# Reading a nanobody interface on a PilZ domain protein

The target was a PilZ domain-containing protein from Thalassobacillus, possibly one domain of it. Its site lay mainly on strands, with neighbouring loops and a helix. The binder was a 124-residue nanobody.

Target sequence: MYYRRNEAFRYSFEPNLAAKFIANTSEQTKGELHILDISLHGMKVNLPAHPYQKGDKIFIQFMLVNQQFDVDGEIVWLKPLGKKVQAGVQLSTTESVRKQLVDQLKVYAKKKNDSAG

Starting nanobody: QVQLQESGGGLEQAGDSLRLSCAASGLISILPSMGWFRQAPGKEREFVAYISAFDDNEYYTNSVKGRFTISRDNAKNTVYLQMNSLKPEDTAVYYCARLQGGGYIENENNYNYWGQGTQVTVSS

Predicted starting complex, target first:
Amino acid sequence: MYYRRNEAFRYSFEPNLAAKFIANTSEQTKGELHILDISLHGMKVNLPAHPYQKGDKIFIQFMLVNQQFDVDGEIVWLKPLGKKVQAGVQLSTTESVRKQLVDQLKVYAKKKNDSAG
Amino acid sequence: QVQLQESGGGLEQAGDSLRLSCAASGLISILPSMGWFRQAPGKEREFVAYISAFDDNEYYTNSVKGRFTISRDNAKNTVYLQMNSLKPEDTAVYYCARLQGGGYIENENNYNYWGQGTQVTVSS
Repeated sequence: MYYRRNEAFRYSFEPNLAAKFIANTSEQTKGELHILDISLHGMKVNLPAHPYQKGDKIFIQFMLVNQQFDVDGEIVWLKPLGKKVQAGVQLSTTESVRKQLVDQLKVYAKKKNDSAG
Repeated sequence: QVQLQESGGGLEQAGDSLRLSCAASGLISILPSMGWFRQAPGKEREFVAYISAFDDNEYYTNSVKGRFTISRDNAKNTVYLQMNSLKPEDTAVYYCARLQGGGYIENENNYNYWGQGTQVTVSS
């Protein structure tokens, strides 16, 4: 698995990656979400049901091979799926954080392949 | 832009208590991952304590466990460091900082917003 600068980097989690979140809704909703995929600038996630709105700020904390990531984002689309809400999140990351993320996703992917083999 | 402002530093005697405050201003309405660091004269800056708004977990460096308590007040957008049973070794400039990105909570390089610091001096 190889990633290029400027390319449409995207990693899909199988199984989906559990993460913690705080959404800056009127009630400041927090809890656990699952990340379906991640790119340098975005995520697709499954959120617990709540009346989220496009534009809501969201803060997400997740672990990749014992390395914590704290990222800021904004909900840019929502798809209600019954008892959960699928959402697209646009990330506000620096170039340094994006590099850290790519590097650690390579480690995660390699470790998952080794476990499968 | 986020600005962090520490306050509450001062001169104390060994065994005394002191509470530091870290107030945030600017566009951020939530302080999700915050730490306290300190730097004694002639030494590297070191991790003291961390608090997460995601799960309310607290972490402390070993030398302050049982004596220091980190806490938060969401209504005031403020993080506190309660320092009990102060020792001369606690003398330092204390900084609050916000973690953003990847890495260990003890590594200062993973914190992207810093206050200017408040001096704590503990005499024997």

All structures and changes in binding here were computed, not measured. Numbering runs sequentially along each chain, and residues are the binder's unless labelled as the target's. Each mutant was compared with its parent, the best design so far.

## 1. G101V

G101V, in CDR3, was predicted to weaken binding greatly. The glycine had formed a backbone hydrogen bond with target D70. Valine instead rested against target Q67 and Q100, while binder Q100 took over that bond and L99 lost touch with target D70. This rearrangement may have been costly, and the parent was kept.

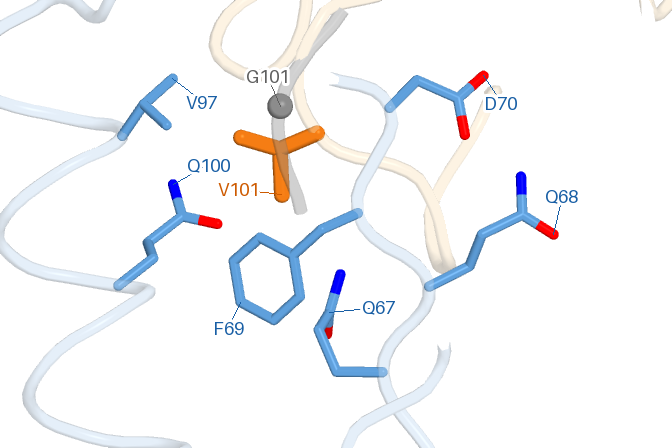
G101V near target Q67, D70 and Q100, with the old side chain gray, the new one orange and target residues blue. Dashes in these pictures mark polar contacts in a single prediction; the discussion ignores those that don't recur across predictions.

## 2. S29G and I30D

S29G and I30D, in CDR1, brought a large predicted loss, and the mutant could not be placed reliably. S29 had hydrogen-bonded to target N24, and I30 had nestled against target I22, N24, Q28 and F59. A charge probably suited this partly hydrophobic patch poorly, though the replacements were not separated.

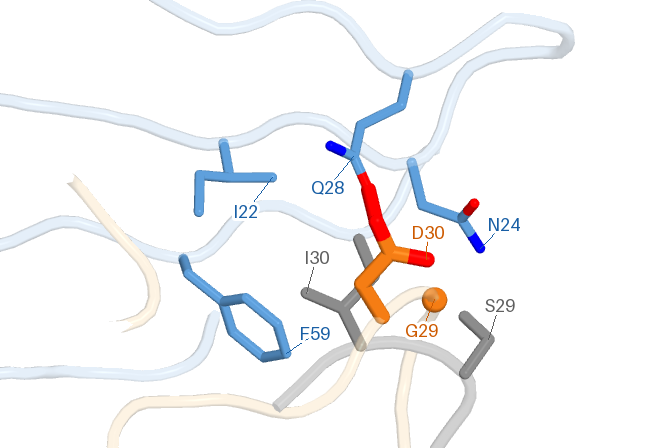
S29G and I30D near target I22, N24, Q28 and F59.

## 3. L99W, G101V and G103I

With L99W, G101V and G103I in CDR3, the mutant ranked better and became the parent. W99 kept leucine's contact with target D70, also lying against target Q68 and hydrogen-bonding to its backbone. V101 met target F69, and I103 met target Q67.

Backbone pairing with target D70 and Q68 moved from positions 101 and 103 to 100 and 102. Since valine alone had ranked far worse, its companions probably made this register favorable.

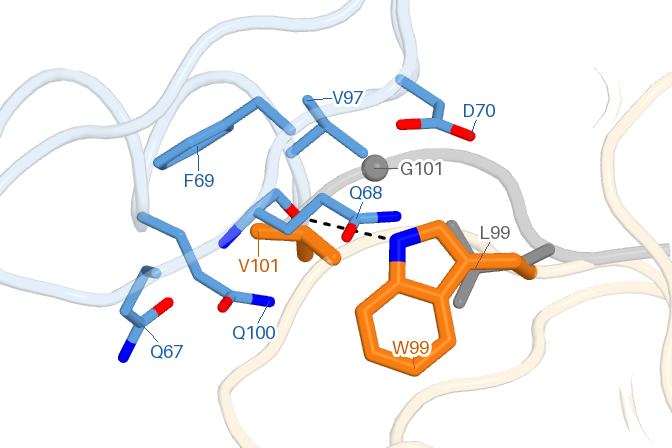
L99W and G101V near target Q68, F69 and D70.

## 4. G102T

G102T ranked far worse, leaving no dependable binding pose. G102 had paired with the backbone of target Q68, where a branched side chain may have lacked room or restricted the loop's shape.

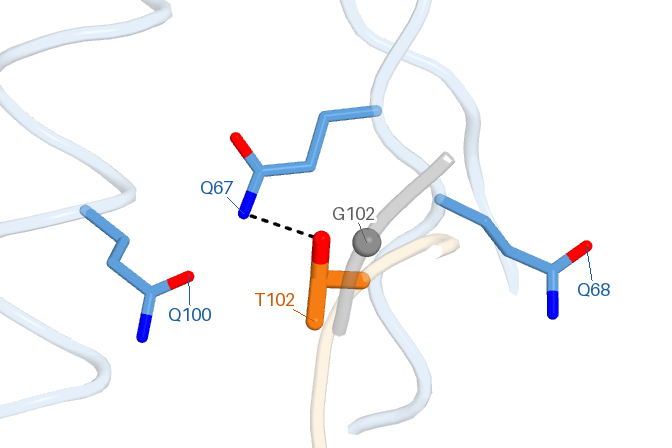
G102T near target Q67, Q68 and Q100.

## 5. P32G and Y104S

P32G in CDR1 and Y104S in CDR3 gave a predicted gain, and both were carried forward. Proline had leaned on target F59, which glycine only grazed, and F54 lost contact with target I60. Neither residue at 104 engaged the target consistently. The contacts did not explain the gain.

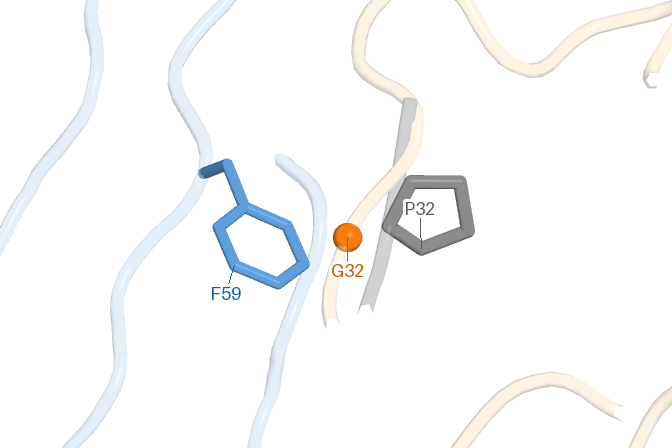
P32G beside target F59.

## 6. D55N and V101T

D55N in CDR2 and V101T left predicted binding about level, so the parent stayed. D55 had only brushed target K20, and asparagine found no lasting partner. Threonine, shaped like valine, retained contact with target F69 and hydrogen-bonded to target Q67 and the target Q68 backbone. W99 lost its bond to that backbone, perhaps offsetting the additions.

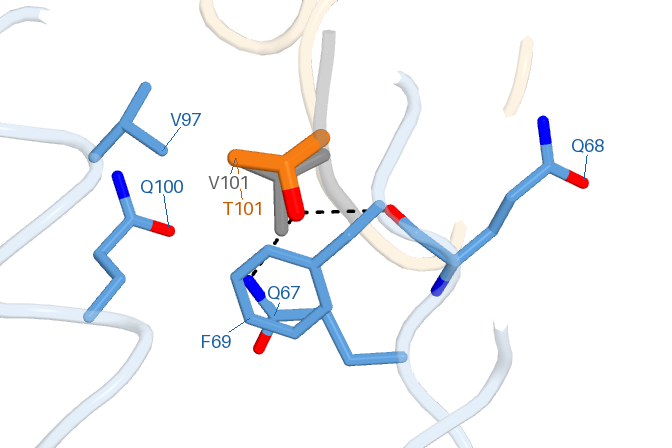
V101T near target Q67, Q68 and F69.

## 7. Y50N

Y50N, in CDR2, ranked about the same and was not retained. Tyrosine had scarcely reached target Q68, and asparagine made no persistent contact, suggesting that the ring contributed little.

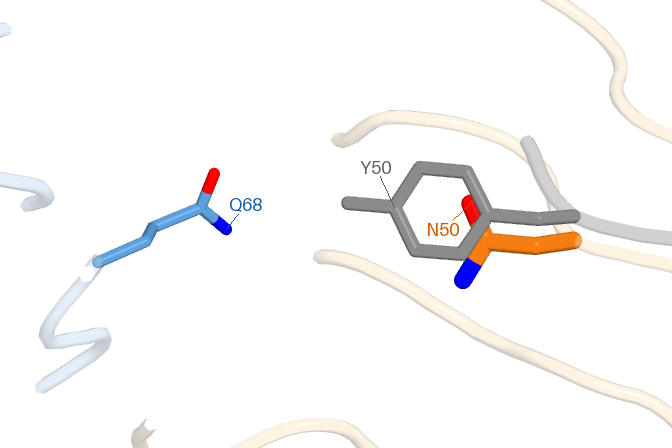
Y50N beside target Q68.

## 8. Y50R and D55L

The mutant carrying Y50R and D55L was predicted to bind much worse. Like their predecessors, the new residues only skimmed target Q68 and K20, respectively. In CDR1, however, I30 lost target I22, N24 and I58, while L31 moved onto target I22. The cost may therefore have been indirect.

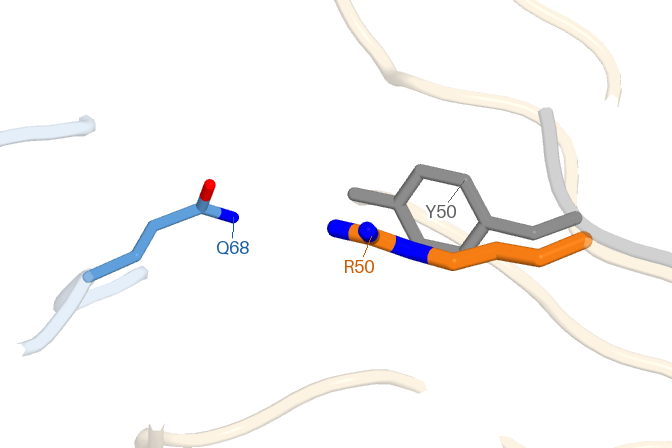
Y50R beside target Q68.

## 9. S29T and Q100W

S29T and Q100W made little predicted difference and were not kept. Where serine's contacts had become faint, T29 made a backbone hydrogen bond to target N24. W100 preserved the pairing with target D70 and extended the helix contact from target V97 to target S96 and Q100. Covering more surface did not ensure a better rank.

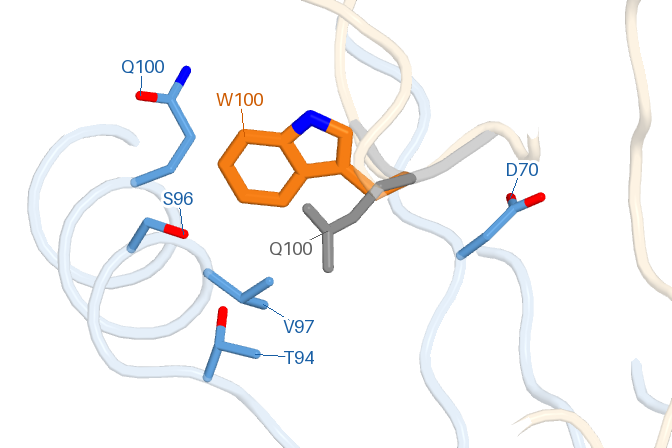
Q100W near target D70, S96, V97 and Q100.

## 10. G102T

G102T, now in the parent containing G32 and S104, again produced a large predicted loss. Threonine gave up glycine's pairing with target Q68 and hardly reached target Q67. The W99 hydrogen bond and the I103 contact with target Q67 also vanished, suggesting that glycine let its neighbours settle against the strand.

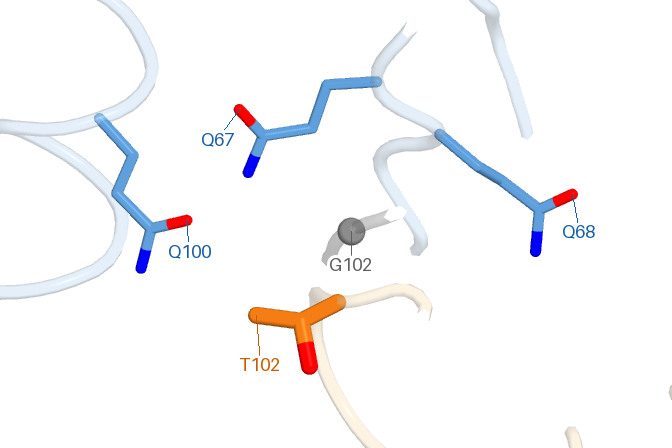
G102T near target Q67 and Q68.

## 11. D55E, V101S and G102R

D55E, V101S and G102R together ranked far worse. E55 formed a salt bridge with target K20, but S101 lost valine's contact with target F69, and R102 lost the pairing with target Q68. The binder shifted, pulling I30 from target I22, N24 and I58. Losing G102 was a plausible cause, though it was not isolated here.

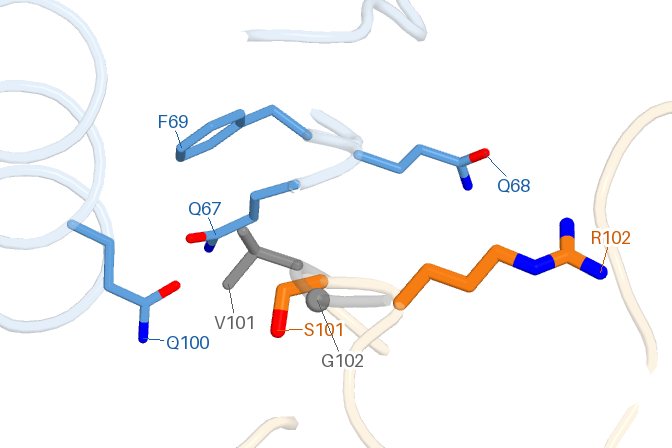
V101S and G102R near target Q67, Q68, F69 and Q100.

## 12. S33N

S33N, in CDR1, was predicted to strengthen binding and gave the next parent. Serine had been in only marginal contact with target F59, Q61, Q68 and D70. Asparagine hydrogen-bonded to target Q61 and D70, probably because its longer side chain offers both a donor and an acceptor.

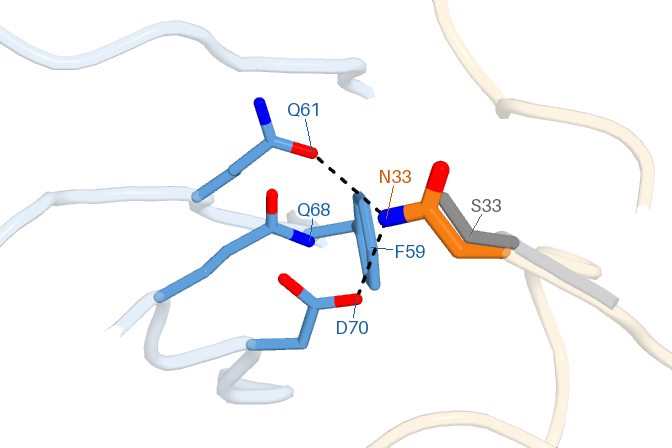
S33N near target F59, Q61, Q68 and D70.

## 13. S29L, G32E and Y113F

S29L and G32E, with Y113F in CDR3, were predicted to weaken binding sharply, and no trustworthy pose emerged. S29 had contacted target N24 and K57, while G32 and Y113 had lightly touched target F59 and T94, respectively. Glutamate near target D70 and D72 may have been repelled, but no replacement could be singled out.

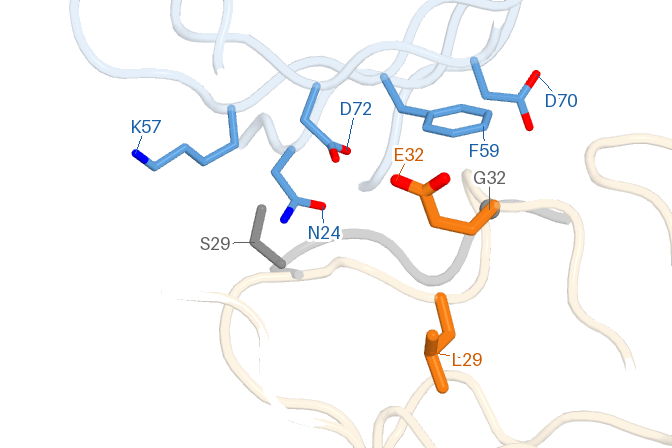
S29L and G32E, laid onto the parent's pose, near target N24, K57, F59, D70 and D72.

## 14. N33I and W99F

N33I with W99F ranked much worse. Isoleucine could not reproduce the hydrogen bonds to target Q61 and D70. Phenylalanine still lay against target Q68 and D70, but lacked the ring NH that can bond to the target backbone. The binder moved, and I30 left target I22 and N24. Both polar groups may have helped position it.

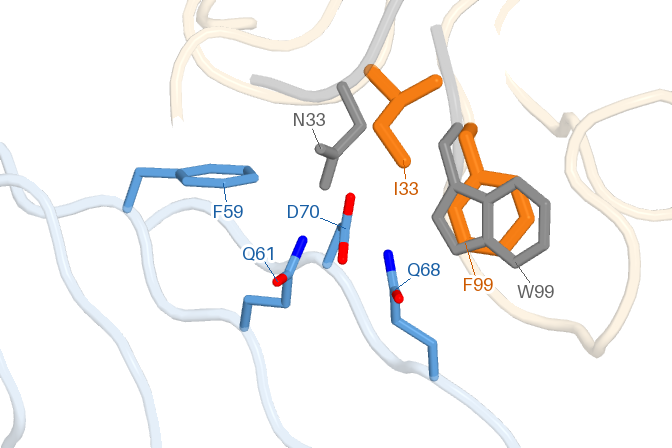
N33I and W99F near target Q61, Q68 and D70.

## 15. F54Y and N112D

F54Y in CDR2 and N112D in CDR3 left the rank essentially unchanged, and neither was adopted. F54 had sat against target K20, F21, I22, F59 and Q61, whereas tyrosine lay against target K20, K30 and G31. D112 turned a glancing contact into hydrogen bonds with target T94 and S96. Gains and losses may have cancelled.

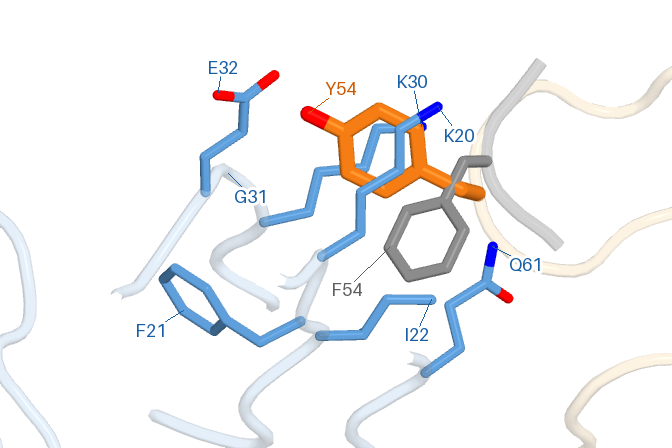
F54Y near target K20, F21, I22, K30, G31 and Q61.

## 16. Y50H and V101P

Y50H and V101P were predicted to weaken binding. Histidine lost tyrosine's faint contact with target Q68, and proline moved from valine's partners, target F69 and Q100, to target Q68 and D70. W99 left target Q68, and N33 lost its bond to target Q61. Proline's rigid backbone may have distorted the loop.

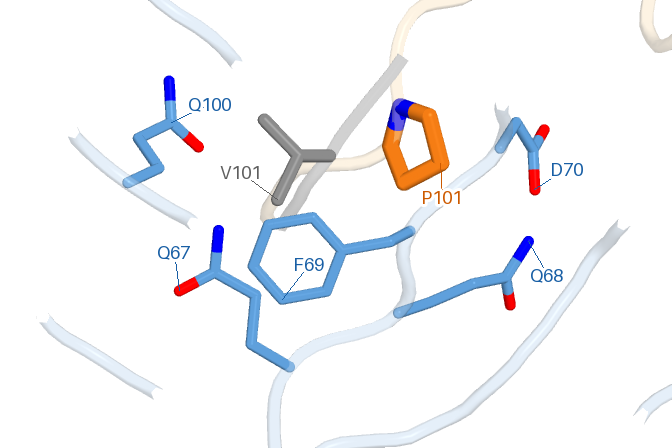
V101P near target Q68, F69, D70 and Q100.

## What the target wants

The best design was mutant 12, carrying P32G, S33N, L99W, G101V, G103I and Y104S. It ranked far better than the start, with a confidently predicted interface.

Final nanobody: QVQLQESGGGLEQAGDSLRLSCAASGLISILGNMGWFRQAPGKEREFVAYISAFDDNEYYTNSVKGRFTISRDNAKNTVYLQMNSLKPEDTAVYYCARWQVGISIENENNYNYWGQGTQVTVSS

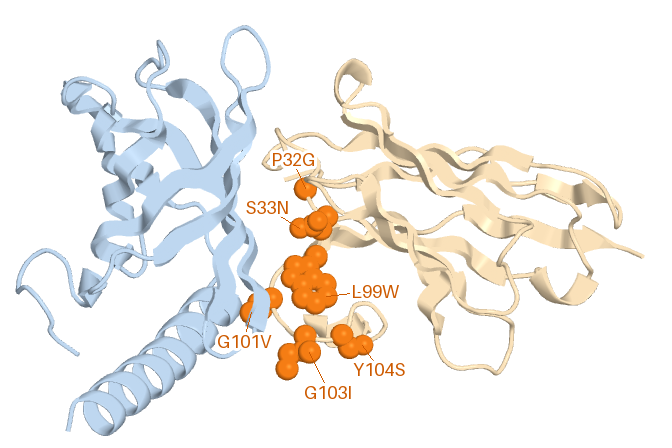
The final complex, with the target pale blue, the binder pale orange and side chains differing from the start as orange spheres.

The predictions favored CDR3 lying along the target strand, with the backbones of binder Q100 and G102 paired to target D70 and Q68. Around them, they favored tryptophan at 99, a small branched residue at 101 against target F69, and isoleucine at 103 against target Q67. R98, never replaced, supplied a salt bridge to target D72.

Elsewhere, the preferred arrangement placed hydrophobic I30 and aromatic F54 over target I22 and F59, with asparagine at 33 bridging target Q61 and D70. Y50 appeared dispensable, although not every mutant replacing it was tolerated.

The predictions argued most clearly against replacing G102. Less certainly, because other replacements accompanied them, they disfavored acidic residues at 30 or 32, proline at 101, and removing the hydrogen-bonding groups at 33 and 99.